# Designing a minibinder against UPF0311 protein FP816_20790

This site poses a mixed chemical problem. Its centre is a greasy patch of β-strand side chains, which rewards a binder that buries nonpolar surface. Beside it runs a polar strand, where any group that loses water needs something in return. A positively charged lysine sits in a loop at the rim. One small helical protein has to satisfy all three. All structures and outcomes here are computed; none has been measured in the laboratory.

Target, UPF0311 protein FP816_20790: MESNPLPNEIHTEFVFEAKVGIGSTLVIGPSSRGKSQLIPITGGTFSGPNIQGTVVPGGADWQCTRPDGVMTICARYTLKTHDNALISVVNKGLVHMGKNPDGSPLVYVRTVPAFEAPVGPYDWLNKSIFLGTLTLAPPRDKQVIIRVYRVF

Starting template, an 87-residue minibinder: SDEYKEAYLKLLKKMTSKGPVSNLEVLSEEERLAVYIMAQFIRNQLGGDKSEEYEELIERVEDGEATEEEAEEFFDLYFELMDKLRQ

The two are predicted to dock like this:
Amino acid sequence: MESNPLPNEIHTEFVFEAKVGIGSTLVIGPSSRGKSQLIPITGGTFSGPNIQGTVVPGGADWQCTRPDGVMTICARYTLKTHDNALISVVNKGLVHMGKNPDGSPLVYVRTVPAFEAPVGPYDWLNKSIFLGTLTLAPPRDKQVIIRVYRVF
Amino acid sequence: SDEYKEAYLKLLKKMTSKGPVSNLEVLSEEERLAVYIMAQFIRNQLGGDKSEEYEELIERVEDGEATEEEAEEFFDLYFELMDKLRQ
């Protein structure tokens, strides 16, 4: 018995999870793009089946609220693999609050990370579209948890 | 809307009703994220000087160390700011 899947169906596979240290929010206030703020990125680690390493301190996540209440995020930082490749990341996303059917809060957080990896074993990061999620580690850790998925 | 307020009142009760609740580990992952997003929204909408005025309140809520009164203040502030944005 065969099924007829849609042509060019999208599939995803897990790539890595990152635990990203964050600092205190720095409020910029009203700007040409709306009300803005940023969160320093203080370091972290990431790990997956085919890639792992650390988050280089010094990046940040620039956040801005649109007039419709959707918050945009744009995190910019560098990953350093266990074998010392340096990979640039720009992770853009949308964040907004809604309500589940049962009345509980619904948080929408989805991102589209873009990578620039050097020529070498991580070049597949340059040749795919990726999607991501974000959640929060326990408060004492002062970390967000990011999961990245490769789109096929 | 009033439906959103009811949902967040359930979250507020959970944040404040668990004995010595100084630890957000009793909240689900999605609930912790919701609190964080509310905090970021509040900081964003208040702006620099005003956000700094409320920063101790916001941090205590994020850290799971808010009193019932502080959590209510946080929640009320969130809805006040949402209402202003929609105007």
């Amino acid at each position: 018995m065969e099924s007829n899947p849609l042509p060019n169906e999208i599939h995803t596979e897990f790539v890595f999870e990152a635990k990203v240290g964050i600092g205190s929010t720095l409020v910029i206030g009203p700007s040409s793009r709306g009300k803005s703020q940023l969160i320093p990125i203080t370091g972290g680690t990431f790990s997956g089946p085919n890639i792992q390493g650390t988050v280089v301190p010094g990046g940040a996540d620039w956040q801005c609220t649109r007039p419709d209440g959707v918050m945009t995020i744009c995190a910019r930082y560098t990953l350093k693999t266990h074998d010392n490749a340096l990979i640039s990341v720009v992770n853009k996303g949308l964040v907004h609050m809604g309500k589940n059917p049962d009345g509980s809060p619904l948080v929408y957080v989805r991102t589209v990370p873009a990578f620039e990896a050097p020529v070498g074993p991580y070049d597949w990061l340059n040749k795919s579209i990726f999607l991501g999620t974000l959640t929060l580690a326990p408060p004492r850790d002062k970390q967000v948890i990011i999961r990245v998925y490769r789109v096929f | 809307s009033d439906e959103y307020k009811e949902a967040y009142l359930k979250l507020l009760k959970k944040m404040t009703s668990k004995g010595p609740v100084s630890n957000l580990e009793v909240l689900s992952e999605e609930e912790r994220l919701a609190v964080y997003i509310m905090a970021q929204f509040i900081r964003n909408q208040l702006g620099g000087d005003k956000s700094e005025e409320y920063e101790e309140l916001i941090e205590r809520v994020e850290d799971g160390e808010a009193t019932e009164e502080e959590a209510e203040e946080f929640f009320d502030l969130y809805f006040e700011l949402m209402d202003k944005l929609r105007q």

In the starting model, binder helix 2 crosses the sheet. Its Ala34 and Ile37 meet target Met97, while Gln40 and Asn44 hydrogen-bond along the polar strand. Helix 1 brings Glu3 to target Lys99 and Tyr8 to target Pro105.

## p.Tyr8Phe, p.Glu25His, p.Glu62Met and p.Leu85Ala

With these four replacements together, the design ranks lower than the template, which stays unchanged. In helix 1, Tyr8 touches target Met97 and Pro105; Phe8 keeps only Pro105. In the loop before helix 2, His25 loses Glu25's faint contact with target Arg140. Met62, in helix 3, still grazes Pro139 and now Leu136. In helix 4, Leu85 brushes target Thr65, Pro67 and Gly69, whereas Ala85 reaches nothing. The smaller alanine may contribute to the fall, but the replacements are not separated.

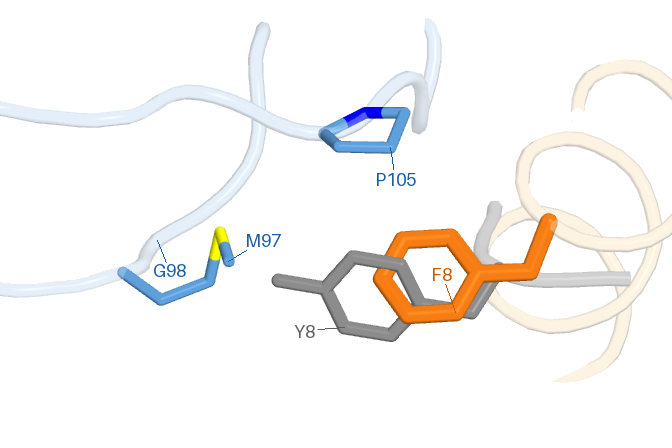
Close-up of p.Tyr8Phe with target Met97, Gly98 and Pro105; old side chain gray, new one orange, target residues blue. Here and below, any dashes link polar atoms that lie close in one sampled model; only those that persist from model to model count as bonds in the text.

## p.Asn44Ala

This single replacement in helix 2 leaves predicted affinity about level, and the template stays as it is. The Asn44 side chain hydrogen-bonds to target Thr65 and to the backbone of Lys35. Ala44 loses both bonds but still rests on Lys35, and its own backbone keeps the bond to Gln37. Perhaps the cost of drying a polar side chain roughly cancels what its bonds return.

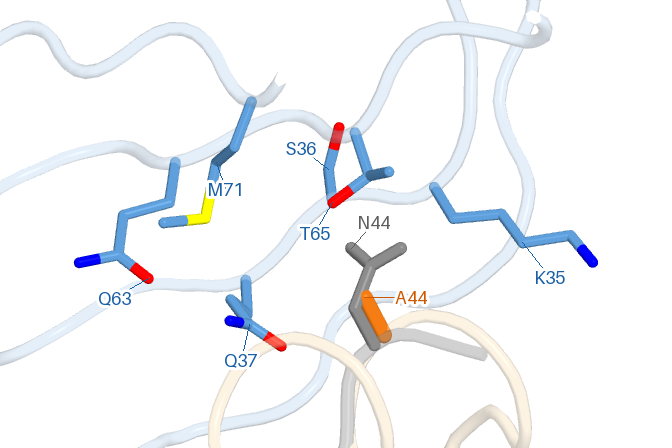
Close-up of p.Asn44Ala with target Lys35, Ser36, Gln37, Gln63, Thr65 and Met71.

## p.Tyr8Phe, p.Ala34Leu, p.Ile37Phe and p.Tyr78Phe

Together these replacements come out ahead in the prediction, and all four pass into the template. In helix 2, Leu34 adds target Pro105 and Val107 to Ala34's contact with Met97. Phe37 keeps Ile37's contacts with Val95 and Met97 and adds Met71, Val109 and Leu134. Phe78, in helix 4, settles on Met97, which Tyr78 only grazes. Phe8 again keeps Pro105 but not Met97. The larger nonpolar surface offered to a greasy patch is a likely reason, though no single replacement can claim the gain.

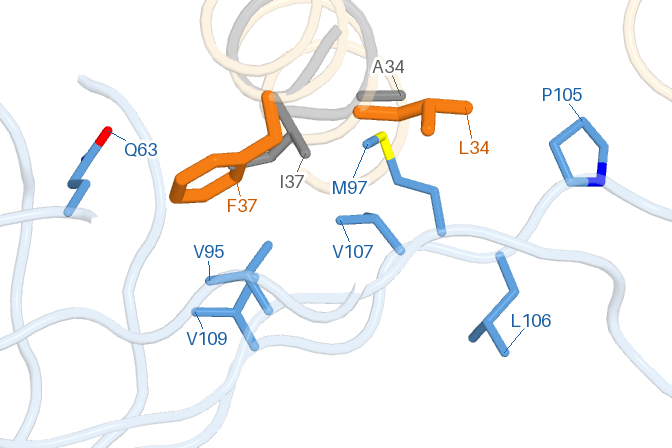
Close-up of p.Ile37Phe and p.Ala34Leu with target Gln63, Val95, Met97, Pro105, Leu106, Val107 and Val109.

## p.Leu24Met, p.Leu34Phe, p.Phe37Val and p.Gln45Asp

This group ranks lower, so the template keeps its residues. Met24, in the loop before helix 2, still touches target Pro139, and Phe34 holds the same Met97, Pro105 and Val107 as Leu34. Val37 gives up Met71, Val109 and Leu134, gaining only Val107. Asp45 exchanges Gln45's backbone hydrogen bond to Lys35 for a salt bridge with it. The small valine's poorer cover may outweigh that charge pair.

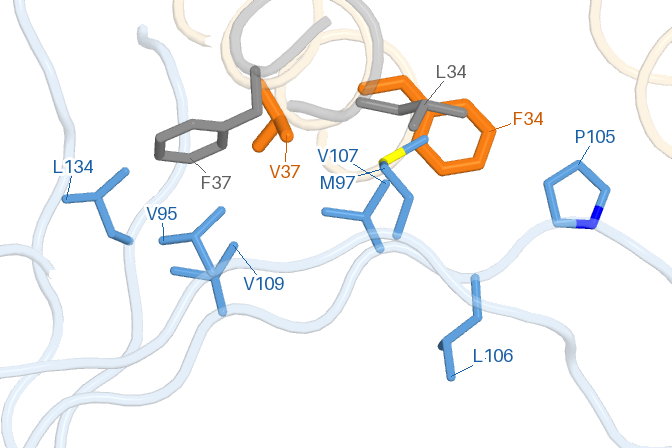
Close-up of p.Phe37Val and p.Leu34Phe with target Val95, Met97, Pro105, Leu106, Val107, Val109 and Leu134.

## p.Glu30Asn, p.Arg32Leu, p.Phe37Leu and p.Arg43Glu

These four helix 2 replacements rank about level with the template, and none is carried forward. Leu37 keeps target Val95 and picks up Leu136, but leaves Met71, Met97, Val109 and Leu134. Glu43 loses Arg43's contact with Thr25, and Leu32 loses a slight touch on Leu136. Asn30 grazes Val107 just as Glu30 does. Leucine is still nonpolar and fairly large, so it may do much of phenylalanine's work here.

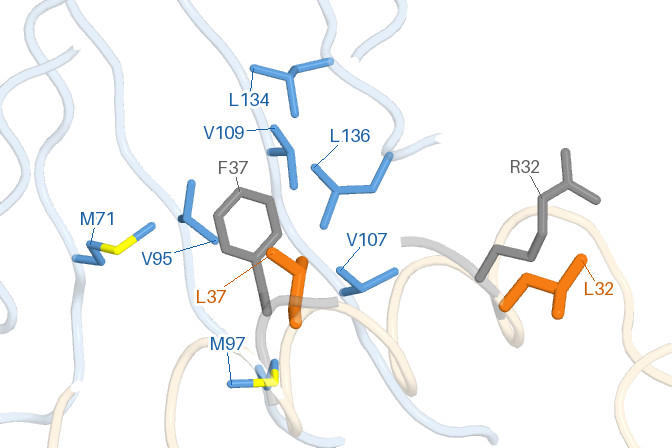
Close-up of p.Phe37Leu and p.Arg32Leu with target Met71, Val95, Met97, Val107, Val109, Leu134 and Leu136.

## p.Ala7Met, p.Glu29Asn, p.Leu34Thr and p.Arg43Leu

Predicted affinity falls with this set, and the template stands. In helix 1, Met7 presses on target Lys99, Gly103, Ser104 and Pro105, which Ala7 only grazes. In helix 2, Asn29 loses both Thr135 and the salt bridge Glu29 makes with Arg147. Thr34 retains Met97 but drops Pro105 and Val107, while Leu43 still meets Thr25. Asparagine has no charge to pair with Arg147, which is one possible contributor among four.

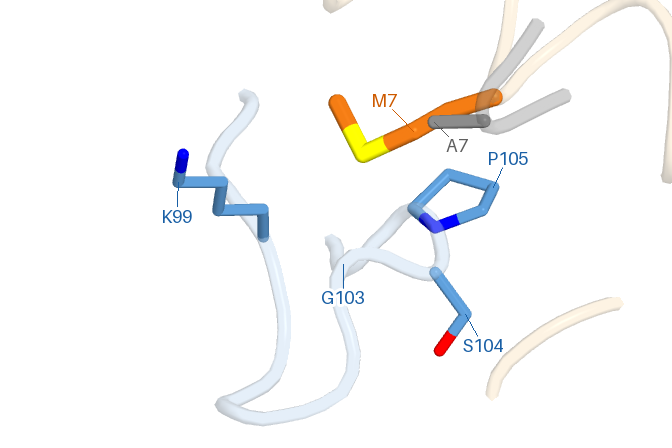
Close-up of p.Ala7Met with target Lys99, Gly103, Ser104 and Pro105.

## p.Tyr4Glu

Alone in helix 1, this replacement makes little difference to the predicted ranking, and Tyr4 stays in the template. Tyr4 lies against target Gly98 and Lys99; Glu4 keeps only Gly98. Meanwhile neighbouring Glu3 gains contact with Lys99, and Phe37 loses Met71. The lysine's new acidic partner may compensate for the lost tyrosine contact.

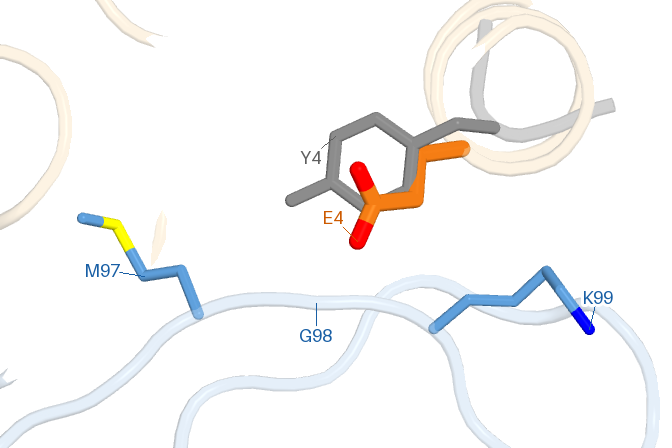
Close-up of p.Tyr4Glu with target Met97, Gly98 and Lys99.

## p.Glu30Arg, p.Met38Phe, p.Arg43Leu and p.Asp63Ile

The four together rank about level, leaving the template unchanged. Arg30's side chain hydrogen-bonds to the backbone of target Val107, but its charge lies close to that of Arg110. Phe38 keeps Met97 and adds Pro105. Leu43 trades Thr25 for a light touch on Val27, and in helix 3 Ile63 grazes Pro139 as Asp63 does. Gln40 also loses its bonds to Gln37 and Gln63. Repulsion between the two arginines may offset the new hydrogen bond.

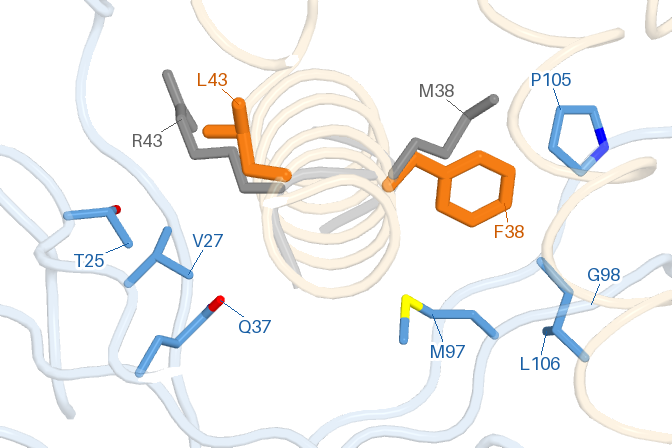
Close-up of p.Met38Phe and p.Arg43Leu with target Thr25, Val27, Gln37, Met97, Gly98, Pro105 and Leu106.

## p.Glu3Arg, p.Leu33Ile, p.Glu62Gln and p.Phe78Ile

This design comes out behind in the prediction, and the template is kept. Arg3 swaps a slight contact with target Lys99 for one with Gly103. In helix 2, Ile33 holds Leu134 and Thr135 but exchanges Val107 and Val109 for Leu136. Ile78 loses Phe78's contact with Met97, while Gln62 still grazes Pro139. Arginine shares lysine's positive charge, so it is probably a poor neighbour for Lys99; its share of the fall is unknown.

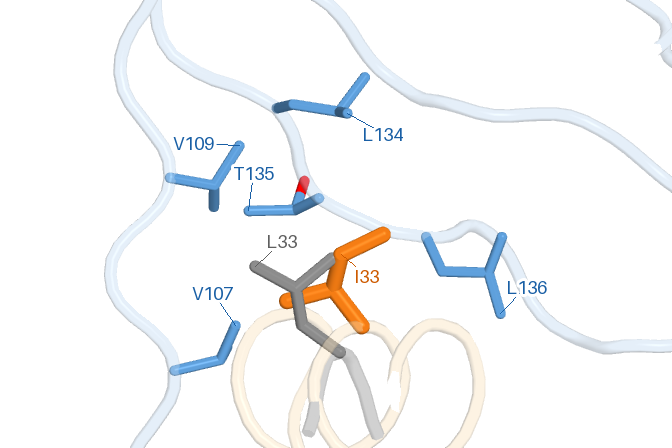
Close-up of p.Leu33Ile with target Val107, Val109, Leu134, Thr135 and Leu136.

## p.Glu3Gln, p.Leu34Val, p.Arg43Glu and p.Asn44His

Combined, these replacements rank far lower, and the template does not change. Gln3 and Glu43 have no lasting contact with the target. Val34 keeps Met97, Pro105 and Val107 and adds Leu106. His44 hydrogen-bonds through its side chain to Gln37, Thr65 and the backbone of Lys35, so position 44 is, if anything, busier than before. Elsewhere, Leu33 and Phe37 both lose Val109. The contacts do not explain so large a drop.

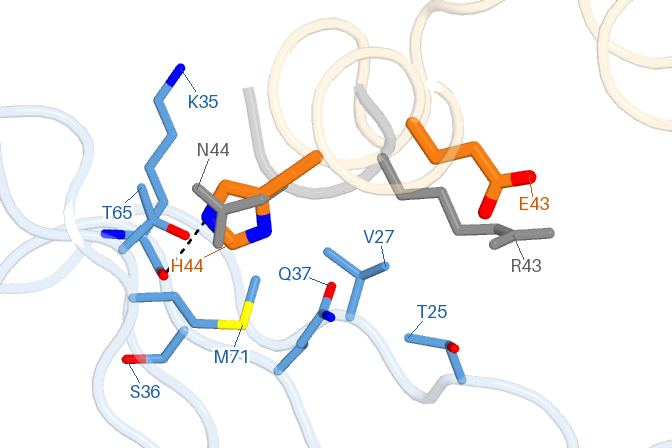
Close-up of p.Asn44His and p.Arg43Glu with target Thr25, Val27, Lys35, Ser36, Gln37, Thr65 and Met71.

## p.Asn44Ala, on the current template

Tested alone again, now beside Phe8, Leu34, Phe37 and Phe78, this replacement ranks higher, and Ala44 joins the template. The side-chain bonds to target Thr65 and the Lys35 backbone disappear, as does the contact with Lys35 itself. Ala44's backbone still bonds to Gln37, and the Gln45 side chain now bonds to Lys35. Sparing a polar side chain the cost of losing water may help. Why the gain appears here and not on the starting template is unclear from the contacts.

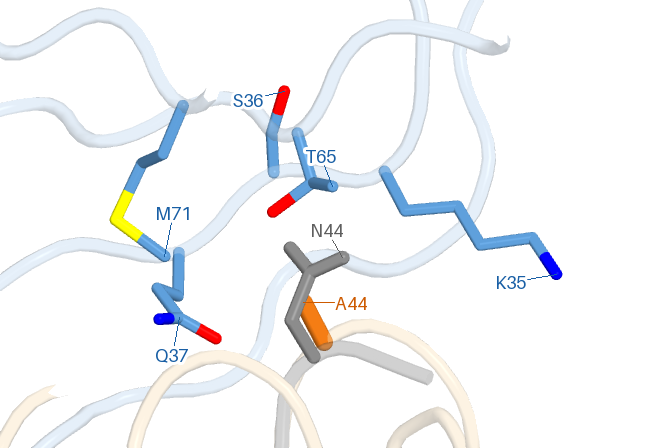
Close-up of p.Asn44Ala with target Lys35, Ser36, Gln37, Thr65 and Met71.

## p.Ala7Thr

Predicted affinity falls with this single helix 1 replacement, so Ala7 remains. Ala7 touches target Lys99 and Pro105; Thr7 keeps Pro105 but exchanges Lys99 for Ser104. Farther off, Gln40 loses Met71. The loop may simply leave little room for a side chain larger than alanine.

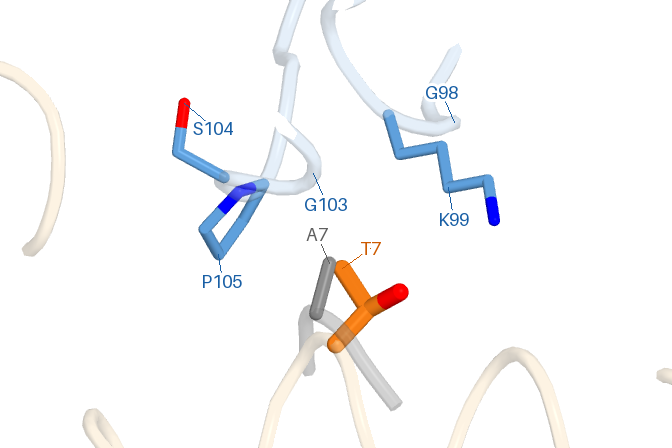
Close-up of p.Ala7Thr with target Gly98, Lys99, Gly103, Ser104 and Pro105.

## p.Tyr4Glu, on the current template

On the template with Ala44, this lone replacement ranks lower, and Tyr4 is retained. Both Tyr4 and Glu4 touch target Gly98, so the local contact hardly changes. What disappears is the salt bridge between neighbouring Glu3 and target Lys99. Losing that charge pair may explain the fall; in the earlier test of Glu4, Glu3 instead gained contact with the lysine.

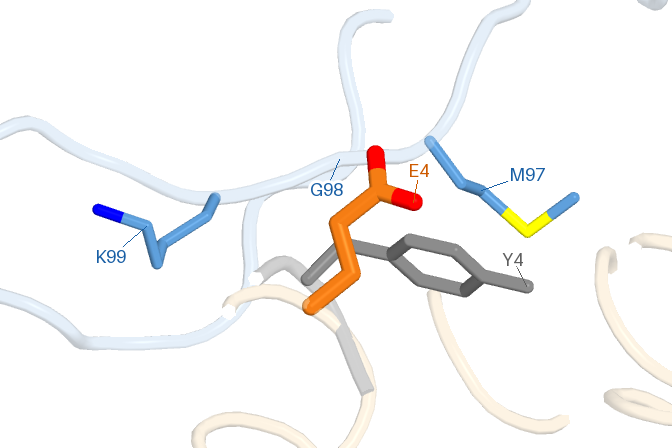
Close-up of p.Tyr4Glu with target Met97, Gly98 and Lys99.

## p.Leu33Val, p.Leu34Tyr, p.Phe37Trp and p.Gly47Ser

The set ranks lower, and the template stays put. Val33 loses target Val109 and Leu134 while gaining Leu136. Tyr34 keeps Leu34's contacts, adds Leu106 and hydrogen-bonds to the backbone of Gly98. Trp37 gives up Leu134 but reaches Gln63, Ile73 and Met97. Ser47, in the loop after helix 2, only grazes Gly29 and Pro30. Gln40 loses Met71, perhaps crowded by the bulkier tryptophan; extra contacts evidently do not guarantee a better prediction.

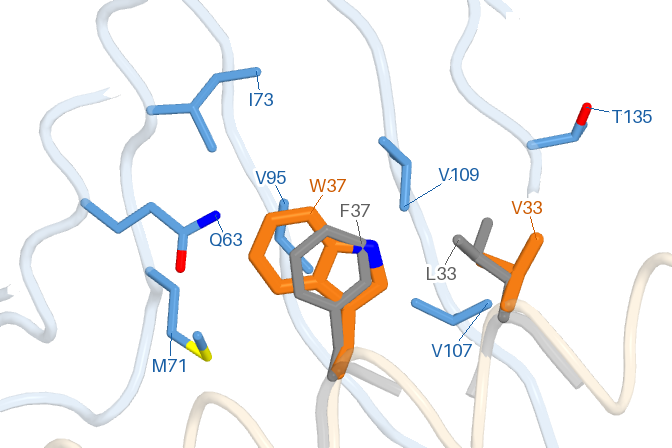
Close-up of p.Phe37Trp and p.Leu33Val with target Gln63, Met71, Ile73, Val95, Val107, Val109 and Thr135.

## p.Gln40Asn, p.Gly48Asn, p.Phe78Asn and p.Leu85Val

These replacements rank far lower together, and none enters the template. Asn40 keeps its bonds to target Gln37 and Gln63 but loses Thr25 and Met71. Asn78 abandons Met97, and Val85 moves from Pro67 to Asp68. Asn48, in helix 3, grazes Val27 as Gly48 does. Glu3's salt bridge with Lys99 also goes. A polar asparagine is a poor match for greasy Met97, which may be part of the cause.

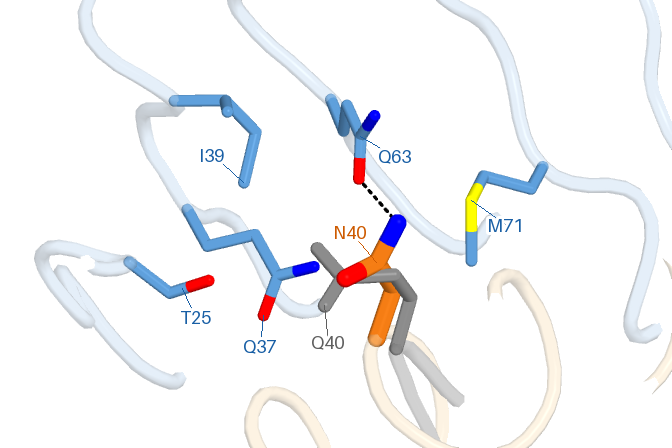
Close-up of p.Gln40Asn with target Thr25, Gln37, Ile39, Gln63 and Met71.

## p.Arg32Tyr, p.Tyr36Val, p.Phe37Ile and p.Arg43Ser

With all four in helix 2, the design ranks far lower, and the template remains. The model gives no placement reliable enough for reading new contacts. In the template, Tyr36 rests on target Leu136, Phe37 covers Met71, Val95, Val109 and Leu134, Arg43 meets Thr25, and Arg32 grazes Leu136. Removing two aromatic side chains that face the sheet may weaken the predicted fit, but the individual effects remain unknown.

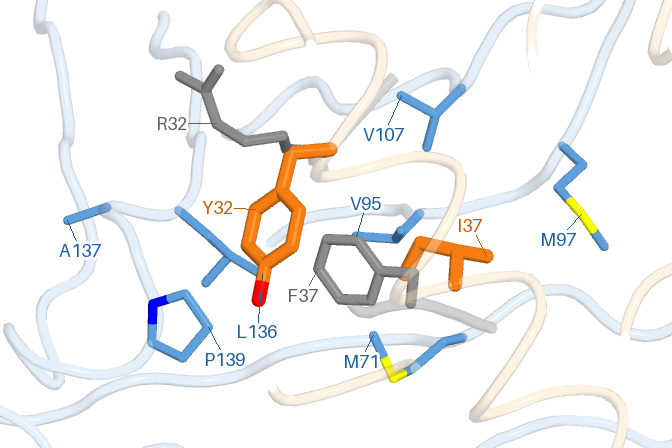
Close-up of p.Phe37Ile and p.Arg32Tyr with target Met71, Val95, Met97, Val107, Leu136, Ala137 and Pro139.

## p.Glu3Phe, p.Leu33Val, p.Phe37Tyr and p.Gln40Asn

This combination falls far behind in the prediction, so the template is again retained. Phe3 still touches target Lys99 but cannot form Glu3's salt bridge. Val33 loses Val109 and Leu134. Tyr37 keeps all four of Phe37's contacts, while Asn40 again loses Thr25 and Met71. Ala44's backbone bond to Gln37 vanishes too. Asparagine is shorter than glutamine, which may explain the lost reach at position 40.

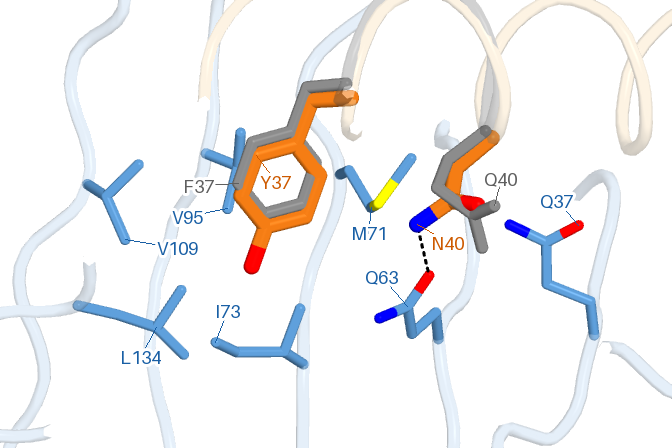
Close-up of p.Phe37Tyr and p.Gln40Asn with target Gln37, Gln63, Met71, Ile73, Val95, Val109 and Leu134.

## The best design

The best-ranked design is the template carrying p.Tyr8Phe, p.Ala34Leu, p.Ile37Phe, p.Asn44Ala and p.Tyr78Phe. It ranks far higher than the start, with a confidently modelled interface.

Final sequence: SDEYKEAFLKLLKKMTSKGPVSNLEVLSEEERLLVYFMAQFIRAQLGGDKSEEYEELIERVEDGEATEEEAEEFFDLFFELMDKLRQ

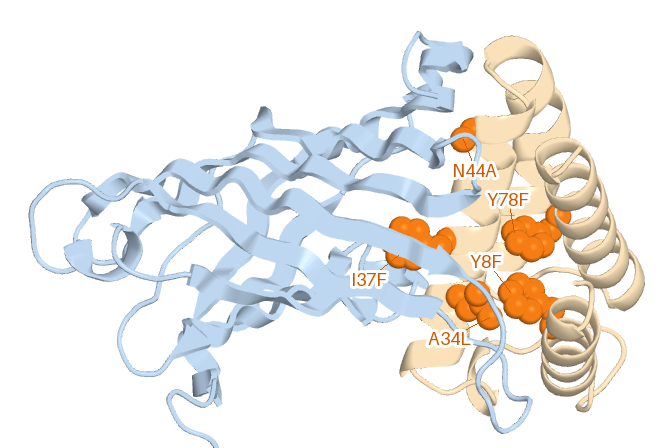
The whole complex, target pale blue and binder pale orange, with side chains that differ from the start as orange spheres.

## What this target wants from a binder

The predictions favor a helix 2 that lays nonpolar side chains across the sheet. Leu33, Leu34 and Phe37 carry this core, meeting target Met71, Val95, Met97, Val107, Val109 and Leu134. Leu37 also holds level within a group, so phenylalanine is not strictly required. Other choices at these three positions appear only in lower-ranked groups, which makes them doubtful rather than excluded. Phe78 supports the core at Met97.

Along the polar strand, the predictions favor Gln40, whose shorter replacement, asparagine, appears in two far lower groups. They favor a small Ala44, the best-isolated gain, whose backbone still bonds to target Gln37. Position 43 looks tolerant: both leucine and glutamate occur in designs that rank level.

At the rim, an acidic Glu3 suits target Lys99, Tyr4 is safer than glutamate, and position 7 should stay small: threonine alone ranks lower there. Avoid placing positive charge beside Lys99, polar groups against Met97, or bulk near Pro105 at position 7. Above all, avoid counting contacts as proof: several designs gain them and still rank lower.